# Reading a nanobody interface on a bacterial Mor domain protein

The starting design is a 113-residue nanobody whose three CDR loops sit against the helices and a short loop of its target, a bacterial Mor transcription activator domain-containing protein. The structures and binding changes described here are computational predictions, not observations.

Target: MSDGPPIPAHLQPYVDAMGRQLAVRFFLRFGGAPLYIPENPSSKSALAELIGERAVRRLFEIFDAREARPARIPVDKKWLARQMRHDGEAVLEIARTLHVSDVMVRRYLADKTRDRAQLALNL

Starting nanobody: QVQLQESGGGLVQPGGSLRLSCAASGTFSSYSDQGWYRQAPGKERELVASIDPFGETTYAESVEGRFTISRDNVKNTLYLQMNSLKPEDTAMYYCRDSGRNSWGQGTQVTVSS

Folding the sequences together gives this model.
């Protein structure tokens, strides 16, 4: 069984820097707006308090090496819902966290095309 | 569905200590809090202590300084160390993982002389 749903390319640097579970929390906290990612983070910054100074430096290094940085922290509610559900989060709690209806959460979870393709590749 | 099972309750004298355990059948939520709640006869269930995904803890004012919540994510077990117990701590104690929408069946704590 995989560690979760496939990671879209635009989310991959974040997951590489901090792992899937911290990345979910990072996107929930900072998604949708520009965020300054310093080379030398303050331990008291909101970013470092959430993901740790080590993850901040890793994220900086990844974007510096790629010379490509997104204008805004991504918000991919479908991937968020699917990762949270994979990790056992209750549907109603996912809905409350993402500020969408439970119907919308179930729609996000119902898209099994990528999961089935991943299972087929592993067979 | 993660199942939760409390243990460690019992009868204890005022000033005594107990350690409650809550064994989970799977992993605790990485996104939501786990906590201990209690309900005395005729009263509403109340939060006693909670611990967030990063280990930050919160306590009811009535137990702060006397109770300590902790979590072992390898053993999937939540603990409540209860010191300096008082008769007003007498209640059924419940374990909860809000991200799993799970409650335990409870363990009775009785503090009497």
């Amino acid at each position: 069984m995989s560690d979760g749903p496939p990671i879209p390319a635009h989310l991959q640097p974040y997951v590489d820097a901090m792992g899937r579970q911290l990345a979910v929390r990072f996107f929930l906290r900072f998604g949708g707006a520009p965020l300054y990612i310093p080379e030398n983070p303050s331990s008291k910054s909101a970013l470092a308090e959430l993901i740790g100074e080590r993850a901040v430096r890793r994220l900086f290094e990844i974007f510096d090496a790629r010379e490509a940085r997104p204008a805004r922290i991504p918000v991919d509610k479908k991937w968020l819902a699917r990762q949270m559900r994979h990790d056992g989060e209750a549907v109603l709690e996912i809905a409350r966290t993402l500020h969408v209806s439970d119907v919308m959460v179930r729609r996000y979870l119902a898209d099994k095309t990528r999961d089935r393709a991943q299972l087929a590749l592993n067979l | 569905q993660v199942q939760l099972q409390e243990s460690g309750g019992g009868l204890v004298q005022p000033g005594g200590s107990l350690r409650l355990s809550c064994a989970a059948s799977g992993t605790f939520s990485s996104y939501s809090d786990q906590g201990w709640y209690r309900q005395a006869p005729g009263k509403e269930r109340e939060l006693v202590a909670s611990i967030d995904p990063f280990g930050e803890t919160t306590y009811a004012e009535s137990v702060e300084g006397r109770f300590t919540i902790s979590r072992d994510n390898v053993k999937n077990t939540l603990y409540l160390q209860m010191n300096s117990l008082k008769p007003e701590d007498t209640a059924m104690y419940y374990c909860r993982d809000s991200g799993r929408n799970s409650w335990g069946q409870g363990t009775q704590v009785t503090v009497s002389s």

Numbering runs sequentially along each chain, without an antibody scheme. In CDR1, Tyr31 lies against the target's Val24, Arg25, Met84, Asp87 and Glu89 and hydrogen-bonds to Asp87, while the binder's Ser29 and Ser32 hydrogen-bond to Glu89. In CDR2, Phe54 rests on the target's Arg25 and Leu50.

CDR3 meets the target's loop. The binder's Gly99 forms a backbone-to-backbone hydrogen bond with Ala90, and its Arg100 bonds to the backbone of Asp87 and Gly88 and makes a salt bridge with Glu89. Each new design is made from, and compared with, the best so far: the incumbent.

## P53M

What happens when a CDR2 proline becomes a flexible methionine? Predicted binding is greatly improved. Pro53 only grazes the target's Arg25, whereas Met53 lies against both Arg25 and Leu28. Its longer nonpolar side chain probably covers helix surface that proline cannot reach. This design becomes the incumbent.

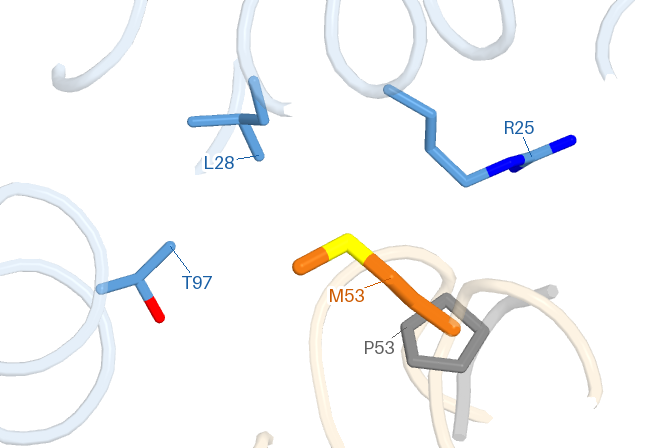
P53M beside target Arg25, Leu28 and Thr97, with the old side chain gray, the new one orange and target residues blue. Each close-up shows one of several predicted models, with close polar atoms joined by dashes; only those that persist from model to model count as bonds in the text.

## S32V/G99K

Can CDR1 take a valine while CDR3 takes a lysine? The pair is computed to be strongly unfavorable, and no reliable pose emerges. Valine lacks the hydroxyl Ser32 offers the target's Glu89, and lysine adds bulk where Gly99 meets the target's backbone. Either could be responsible.

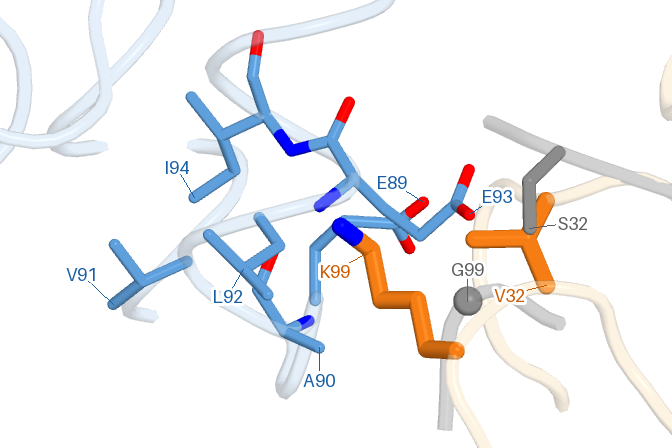
S32V/G99K overlaid on the earlier pose, with target residues Glu89 through Ile94.

## G99P

What does a rigid proline do in place of the CDR3 glycine? The predicted effect is strongly negative. Pro99 touches the target's Glu93, but the backbone bond to Ala90 disappears. The binder's Ser32 also loses Glu89, and its Arg100 loses Gly88. Although Phe54 gains the target's Leu28, the ring seems to disrupt the close fit against the target's loop.

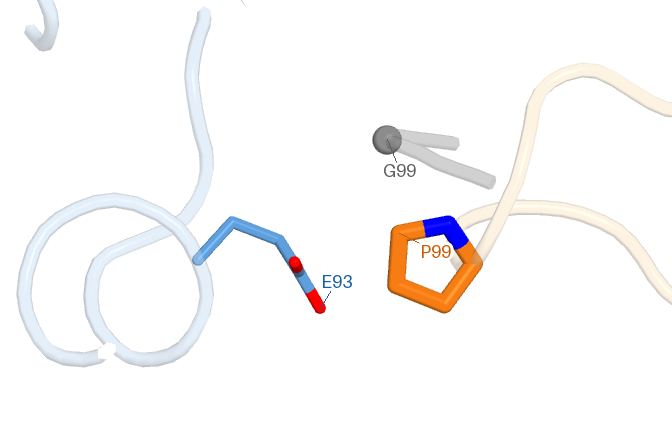
G99P with target Glu93, the old binder overlaid on the new pose.

## Y31D/R100M

How does the binder fare with an acid in CDR1 and one less positive charge in CDR3? Predicted binding is sharply reduced, and the model cannot place the binder with confidence. Aspartate would replace Tyr31's broad ring with a negative charge near the target's Asp87 and Glu89. Methionine cannot reproduce Arg100's side-chain hydrogen bonding.

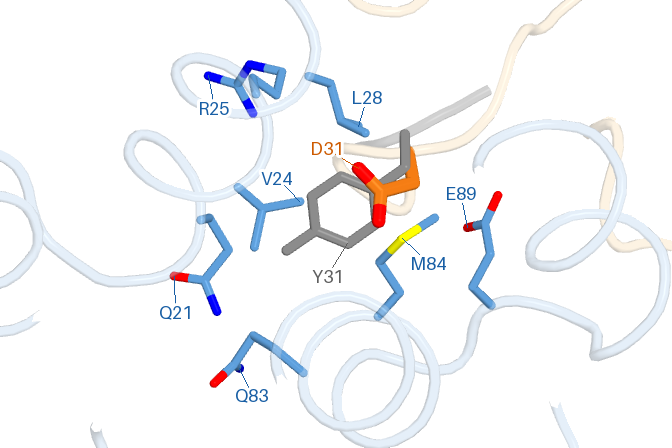
Y31D overlaid on the earlier pose, among target residues including Val24, Arg25, Met84 and Glu89.

## S30R/S32P

Do arginine and proline suit CDR1? Together they are computed to be unfavorable. The binder adopts a different pose, with Arg30 forming a salt bridge to the target's Asp64 and touching Ala65. Pro32 has no lasting contact to replace serine's bond to the target's Glu89. A new salt bridge does not guarantee a better interface.

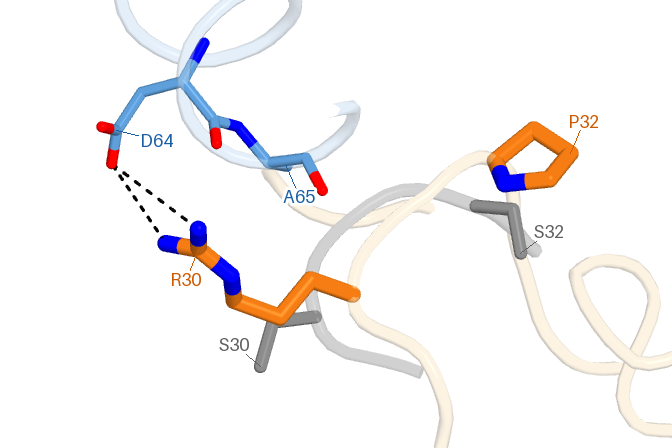
S30R/S32P with target Asp64 and Ala65, the old binder overlaid on the new pose.

## S30R/Y31S

What if that arginine comes with a serine next door? The predicted effect is heavily negative, with no dependable pose. Serine is too small to span the target's Val24, Arg25 and Met84 as Tyr31 does. That is a plausible cause, though Arg30 may contribute.

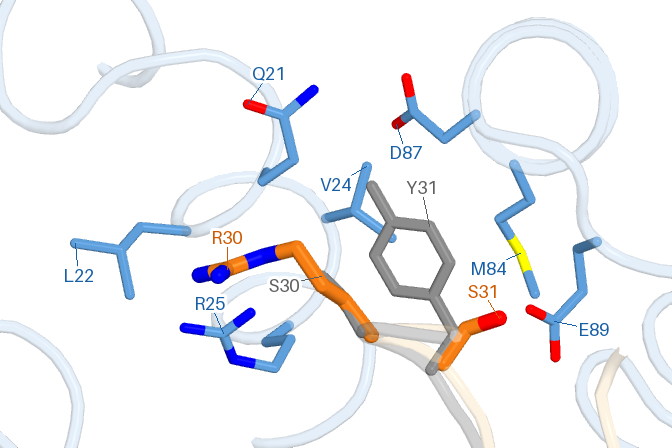
S30R/Y31S overlaid on the earlier pose, with target residues including Gln21, Val24, Arg25 and Met84.

## S30K/Y31L

And with lysine and leucine at those positions? Predicted binding is greatly reduced, and the binder's placement is uncertain. Leucine is hydrophobic but lacks tyrosine's flat ring and the hydroxyl available to the target's Asp87. Lys30 may also be unwelcome near the target's positive Arg25.

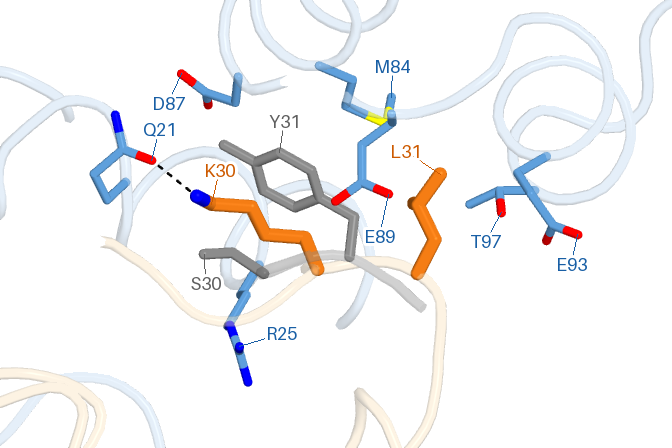
S30K/Y31L with target residues including Gln21, Arg25, Met84 and Asp87.

## F54S/S98G

What comes of smaller residues in both CDR2 and CDR3? The combination is computed to be very unfavorable and yields no trustworthy pose. In the incumbent, Phe54 covers the target's Arg25, Arg29 and Leu50, while Ser98 only brushes Glu93. Losing the ring seems the likelier cause, although glycine could also loosen CDR3.

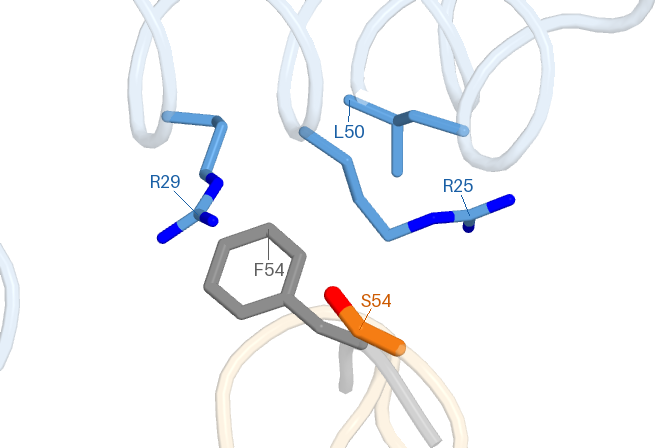
F54S overlaid on the earlier pose, with target Arg25, Arg29 and Leu50.

## G99Q

How does a flexible, polar glutamine compare with the CDR3 glycine? Predicted binding is much reduced. Gln99 hydrogen-bonds to the target's Glu89 and touches Glu93, but gives up the backbone bond to Ala90. The binder's Ser32 loses Glu89, its Arg100 no longer rests on Gly88, and its Arg71 approaches the target's like-charged Arg25. Taken with proline, this suggests that position 99 has little room for a side chain.

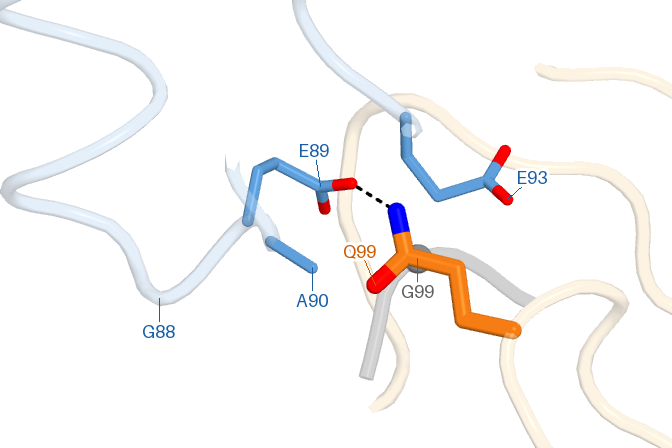
G99Q with target Gly88, Glu89, Ala90 and Glu93.

## S30L/N101D

What about leucine in CDR1 with aspartate in CDR3? The predicted effect is positive. Ser30 merely skims the target's Gln21 and Arg25, while Leu30 settles against Gln21. Asp101 lightly touches the target's Ala90, where asparagine had no steady contact. Better packing may explain the gain, but neither mutation is tested alone. Both enter the incumbent.

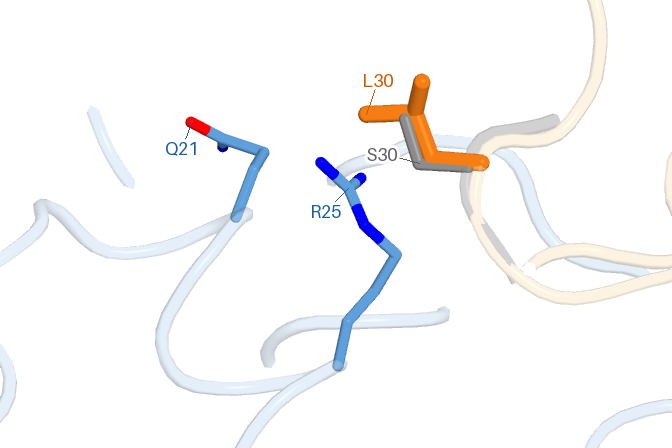
S30L with target Gln21 and Arg25.

## F28L/D52N/S98R

Where does one mutation in each CDR lead? Predicted binding is improved. Arg98 extends along the target's Glu93 and forms a salt bridge that serine could not, and the binder's Arg100 regains its starting salt bridge with Glu89. Binder positions 28 and 52 make no steady contact before or after. Charge complementarity is a reasonable explanation, though removing Asp52's charge could also help. All three mutations are carried forward.

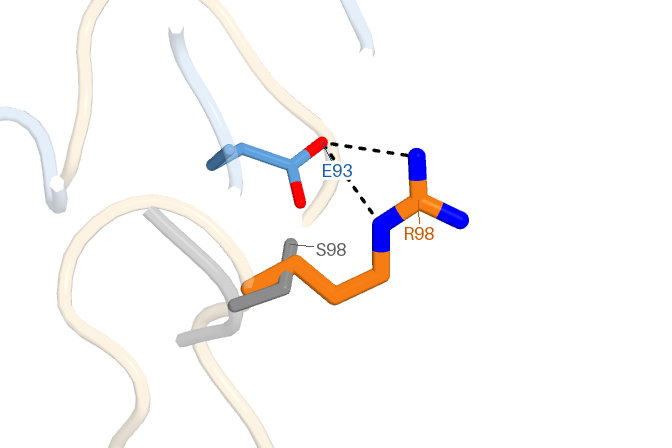
S98R with target Glu93.

## Y31N/R98H/R100N

Can asparagines and a histidine stand in for the tyrosine and the CDR3 arginines? The design is computed to be highly unfavorable, and its pose is unresolved. These shorter, largely neutral residues would give up both Tyr31's packing and the salt bridges to the target's Glu89 and Glu93. Their separate costs are unknown.

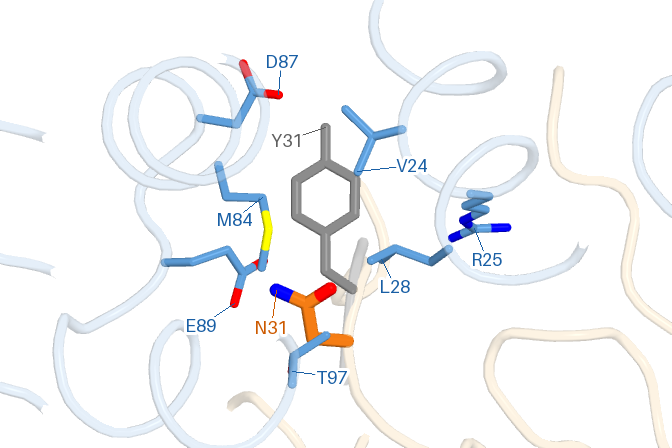
Y31N among target residues including Val24, Arg25, Met84 and Asp87.

## L30Y/F54L

What if CDR1 gains an aromatic ring and CDR2 gives one up? The predicted effect is negative. Tyr30 stays against the target's Gln21 and adds a backbone hydrogen bond with Arg25. Leu54, however, keeps only the target's Leu50, losing Arg25 and Arg29, and the binder's Met53 slips off the target's Leu28. A flat ring probably covers those arginines better.

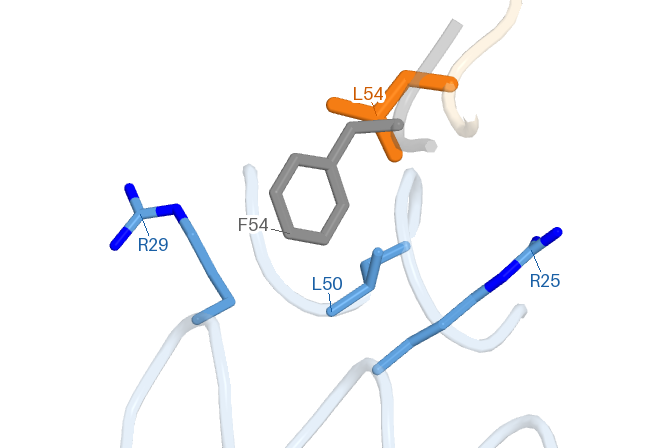
F54L with target Arg25, Arg29 and Leu50.

## L30I/S32T

How much do two conservative CDR1 mutations matter? Predicted binding is steeply reduced. Ile30 still meets the target's Gln21, but Thr32 only brushes Glu89 and Thr97, without serine's hydrogen bond. The binder's Met53 and Phe54 stop packing against the target's Arg25, although Met53 gains a backbone bond to it. Branching close to the backbone may shift the fit at either position.

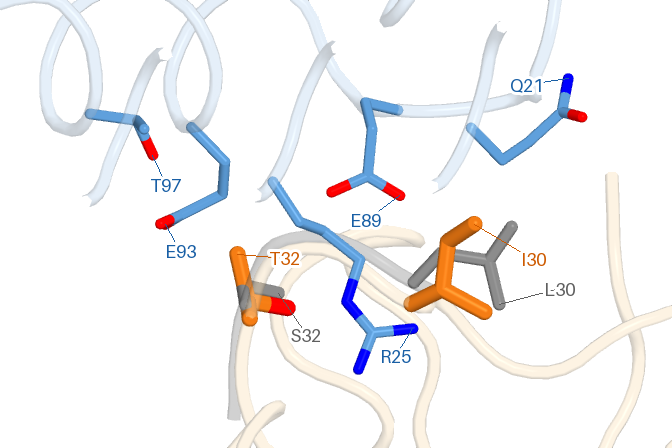
L30I/S32T with target Gln21, Arg25, Glu89, Glu93 and Thr97.

## L30Y/S32G/R98F

What do two aromatic residues and a glycine bring? Their predicted effect is strongly negative. Tyr30 contacts the target's Gln21 and Arg25, and Gly32 bonds to Glu89 through its backbone. Phe98 lies against the target's Glu93 but cannot pair with its charge, and the binder's Arg100 loses its salt bridge to Glu89. Packing apparently does not make up for these losses.

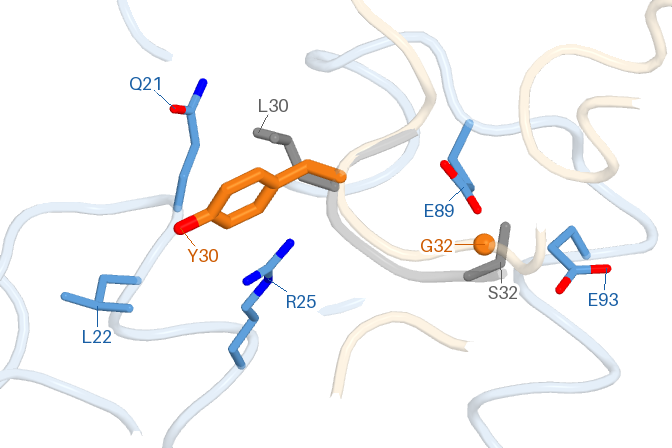
L30Y/S32G with target Gln21, Leu22, Arg25, Glu89 and Glu93.

## L30P

What does proline alone do at position 30? Predicted binding is essentially unchanged. Pro30 trades leucine's contact with the target's Gln21 for a backbone hydrogen bond with Arg25, while the binder's Tyr31 picks up Gln21. These changes may offset each other. The incumbent keeps leucine.

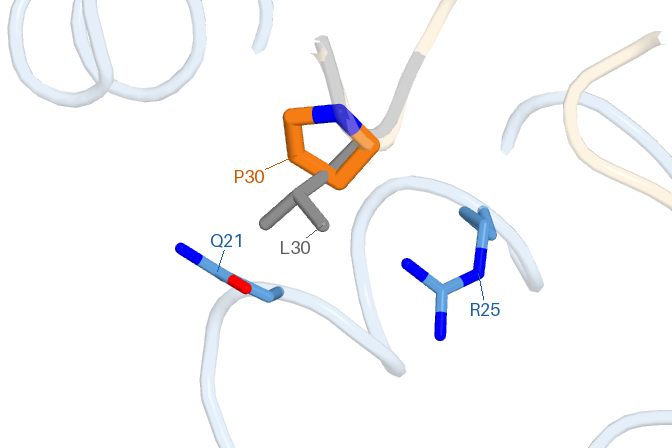
L30P with target Gln21 and Arg25.

## S29R/F54Y/R98N

What follows from adding arginine to CDR1, removing one from CDR3 and giving the CDR2 ring a hydroxyl? This is computed to be very unfavorable. The binder's Arg29 forms a salt bridge with the target's Glu89, but Asn98 leaves Glu93. Tyr54 exchanges the target's Arg25 for Leu28, and the binder's Met53 also loses Arg25. Despite new contacts from Leu30, the binder's Gly99 and Arg100 lose their bonds to the target's Ala90 and Asp87. The disruption is too widespread to assign to one mutation.

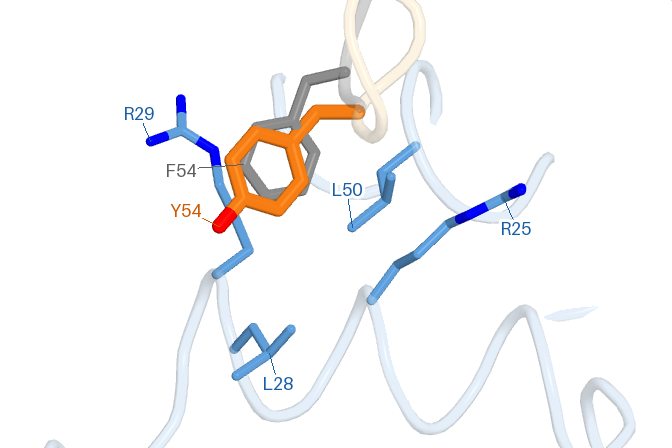
F54Y with target Arg25, Leu28, Arg29 and Leu50.

## L28F/S32G/R98S

What if two positions revert to their starting residues while Ser32 becomes glycine? Predicted binding is reduced. The binder's Phe28 makes no steady contact, Gly32 holds the target's Glu89 through its backbone, and Leu30 gains the target's Asp87. Ser98 hardly reaches the target's Glu93, and the salt bridges there and at Glu89 both vanish. This again suggests a role for Arg98, without isolating it.

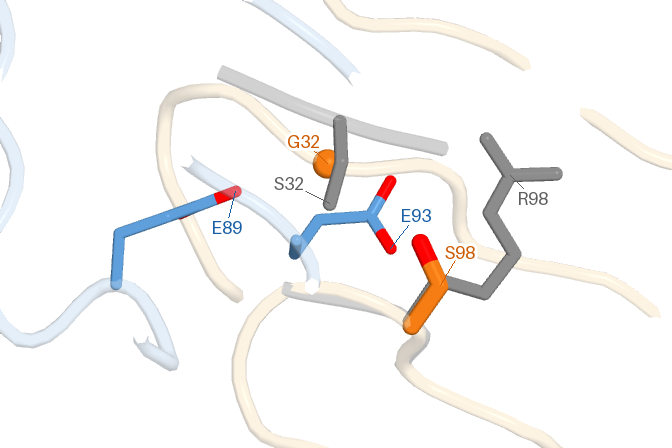
S32G/R98S with target Glu89 and Glu93.

## T58S

Does removing a methyl group in CDR2 matter? The predicted effect is about neutral. Neither Thr58 nor Ser58 makes steady contact with the target, so little appears to be at stake. The incumbent stays.

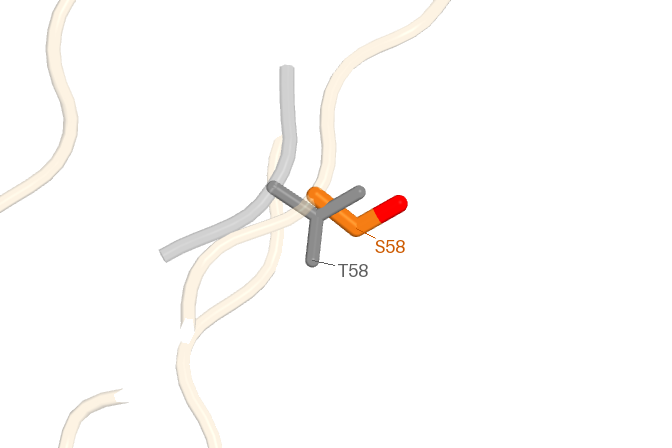
T58S, with no target residue close enough to be drawn.

## The final design and what the target favors

The best design carries F28L/S30L/D52N/P53M/S98R/N101D. Its predicted binding is greatly improved over the start, and its interface is modelled with confidence.

Final nanobody: QVQLQESGGGLVQPGGSLRLSCAASGTLSLYSDQGWYRQAPGKERELVASINMFGETTYAESVEGRFTISRDNVKNTLYLQMNSLKPEDTAMYYCRDRGRDSWGQGTQVTVSS

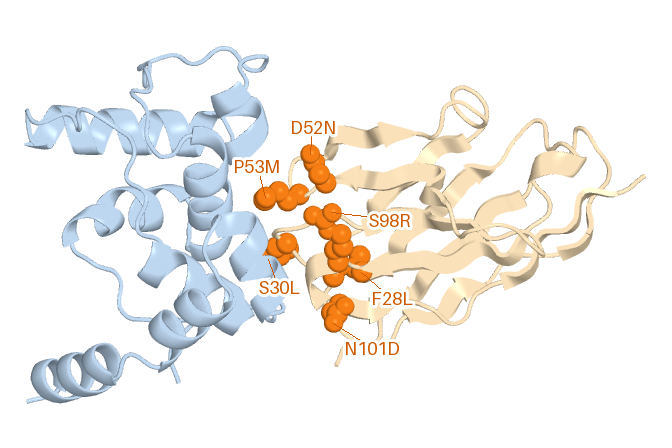
The final complex, with the target pale blue, the binder pale orange and side chains that differ from the start as orange spheres.

On the target's helical surface, the predictions favor large side chains that pack broadly: Tyr31 across Val24, Arg25 and Met84, Met53 against Arg25 and Leu28, and Phe54 over Arg25, Arg29 and Leu50. The binder's Glu56 adds a salt bridge to the target's Arg29. Binder position 30 accepts leucine or proline.

Around the target's acidic loop and Glu93, they favor small residues that fit closely and positive charges that reach outward. The binder's Ser29 and Ser32 hydrogen-bond to Glu89, Gly99 pairs with the backbone of Ala90, and Arg98 and Arg100 meet Glu93 and Glu89.

The predictions argue against a side chain at binder position 99, replacing Tyr31, Ser32 or Phe54, and removing either CDR3 arginine. Only the evidence for Met53 and Gly99 among these interface preferences, along with the tolerance for Pro30, comes from single mutations. The rest is inferred from combinations and modelled contacts.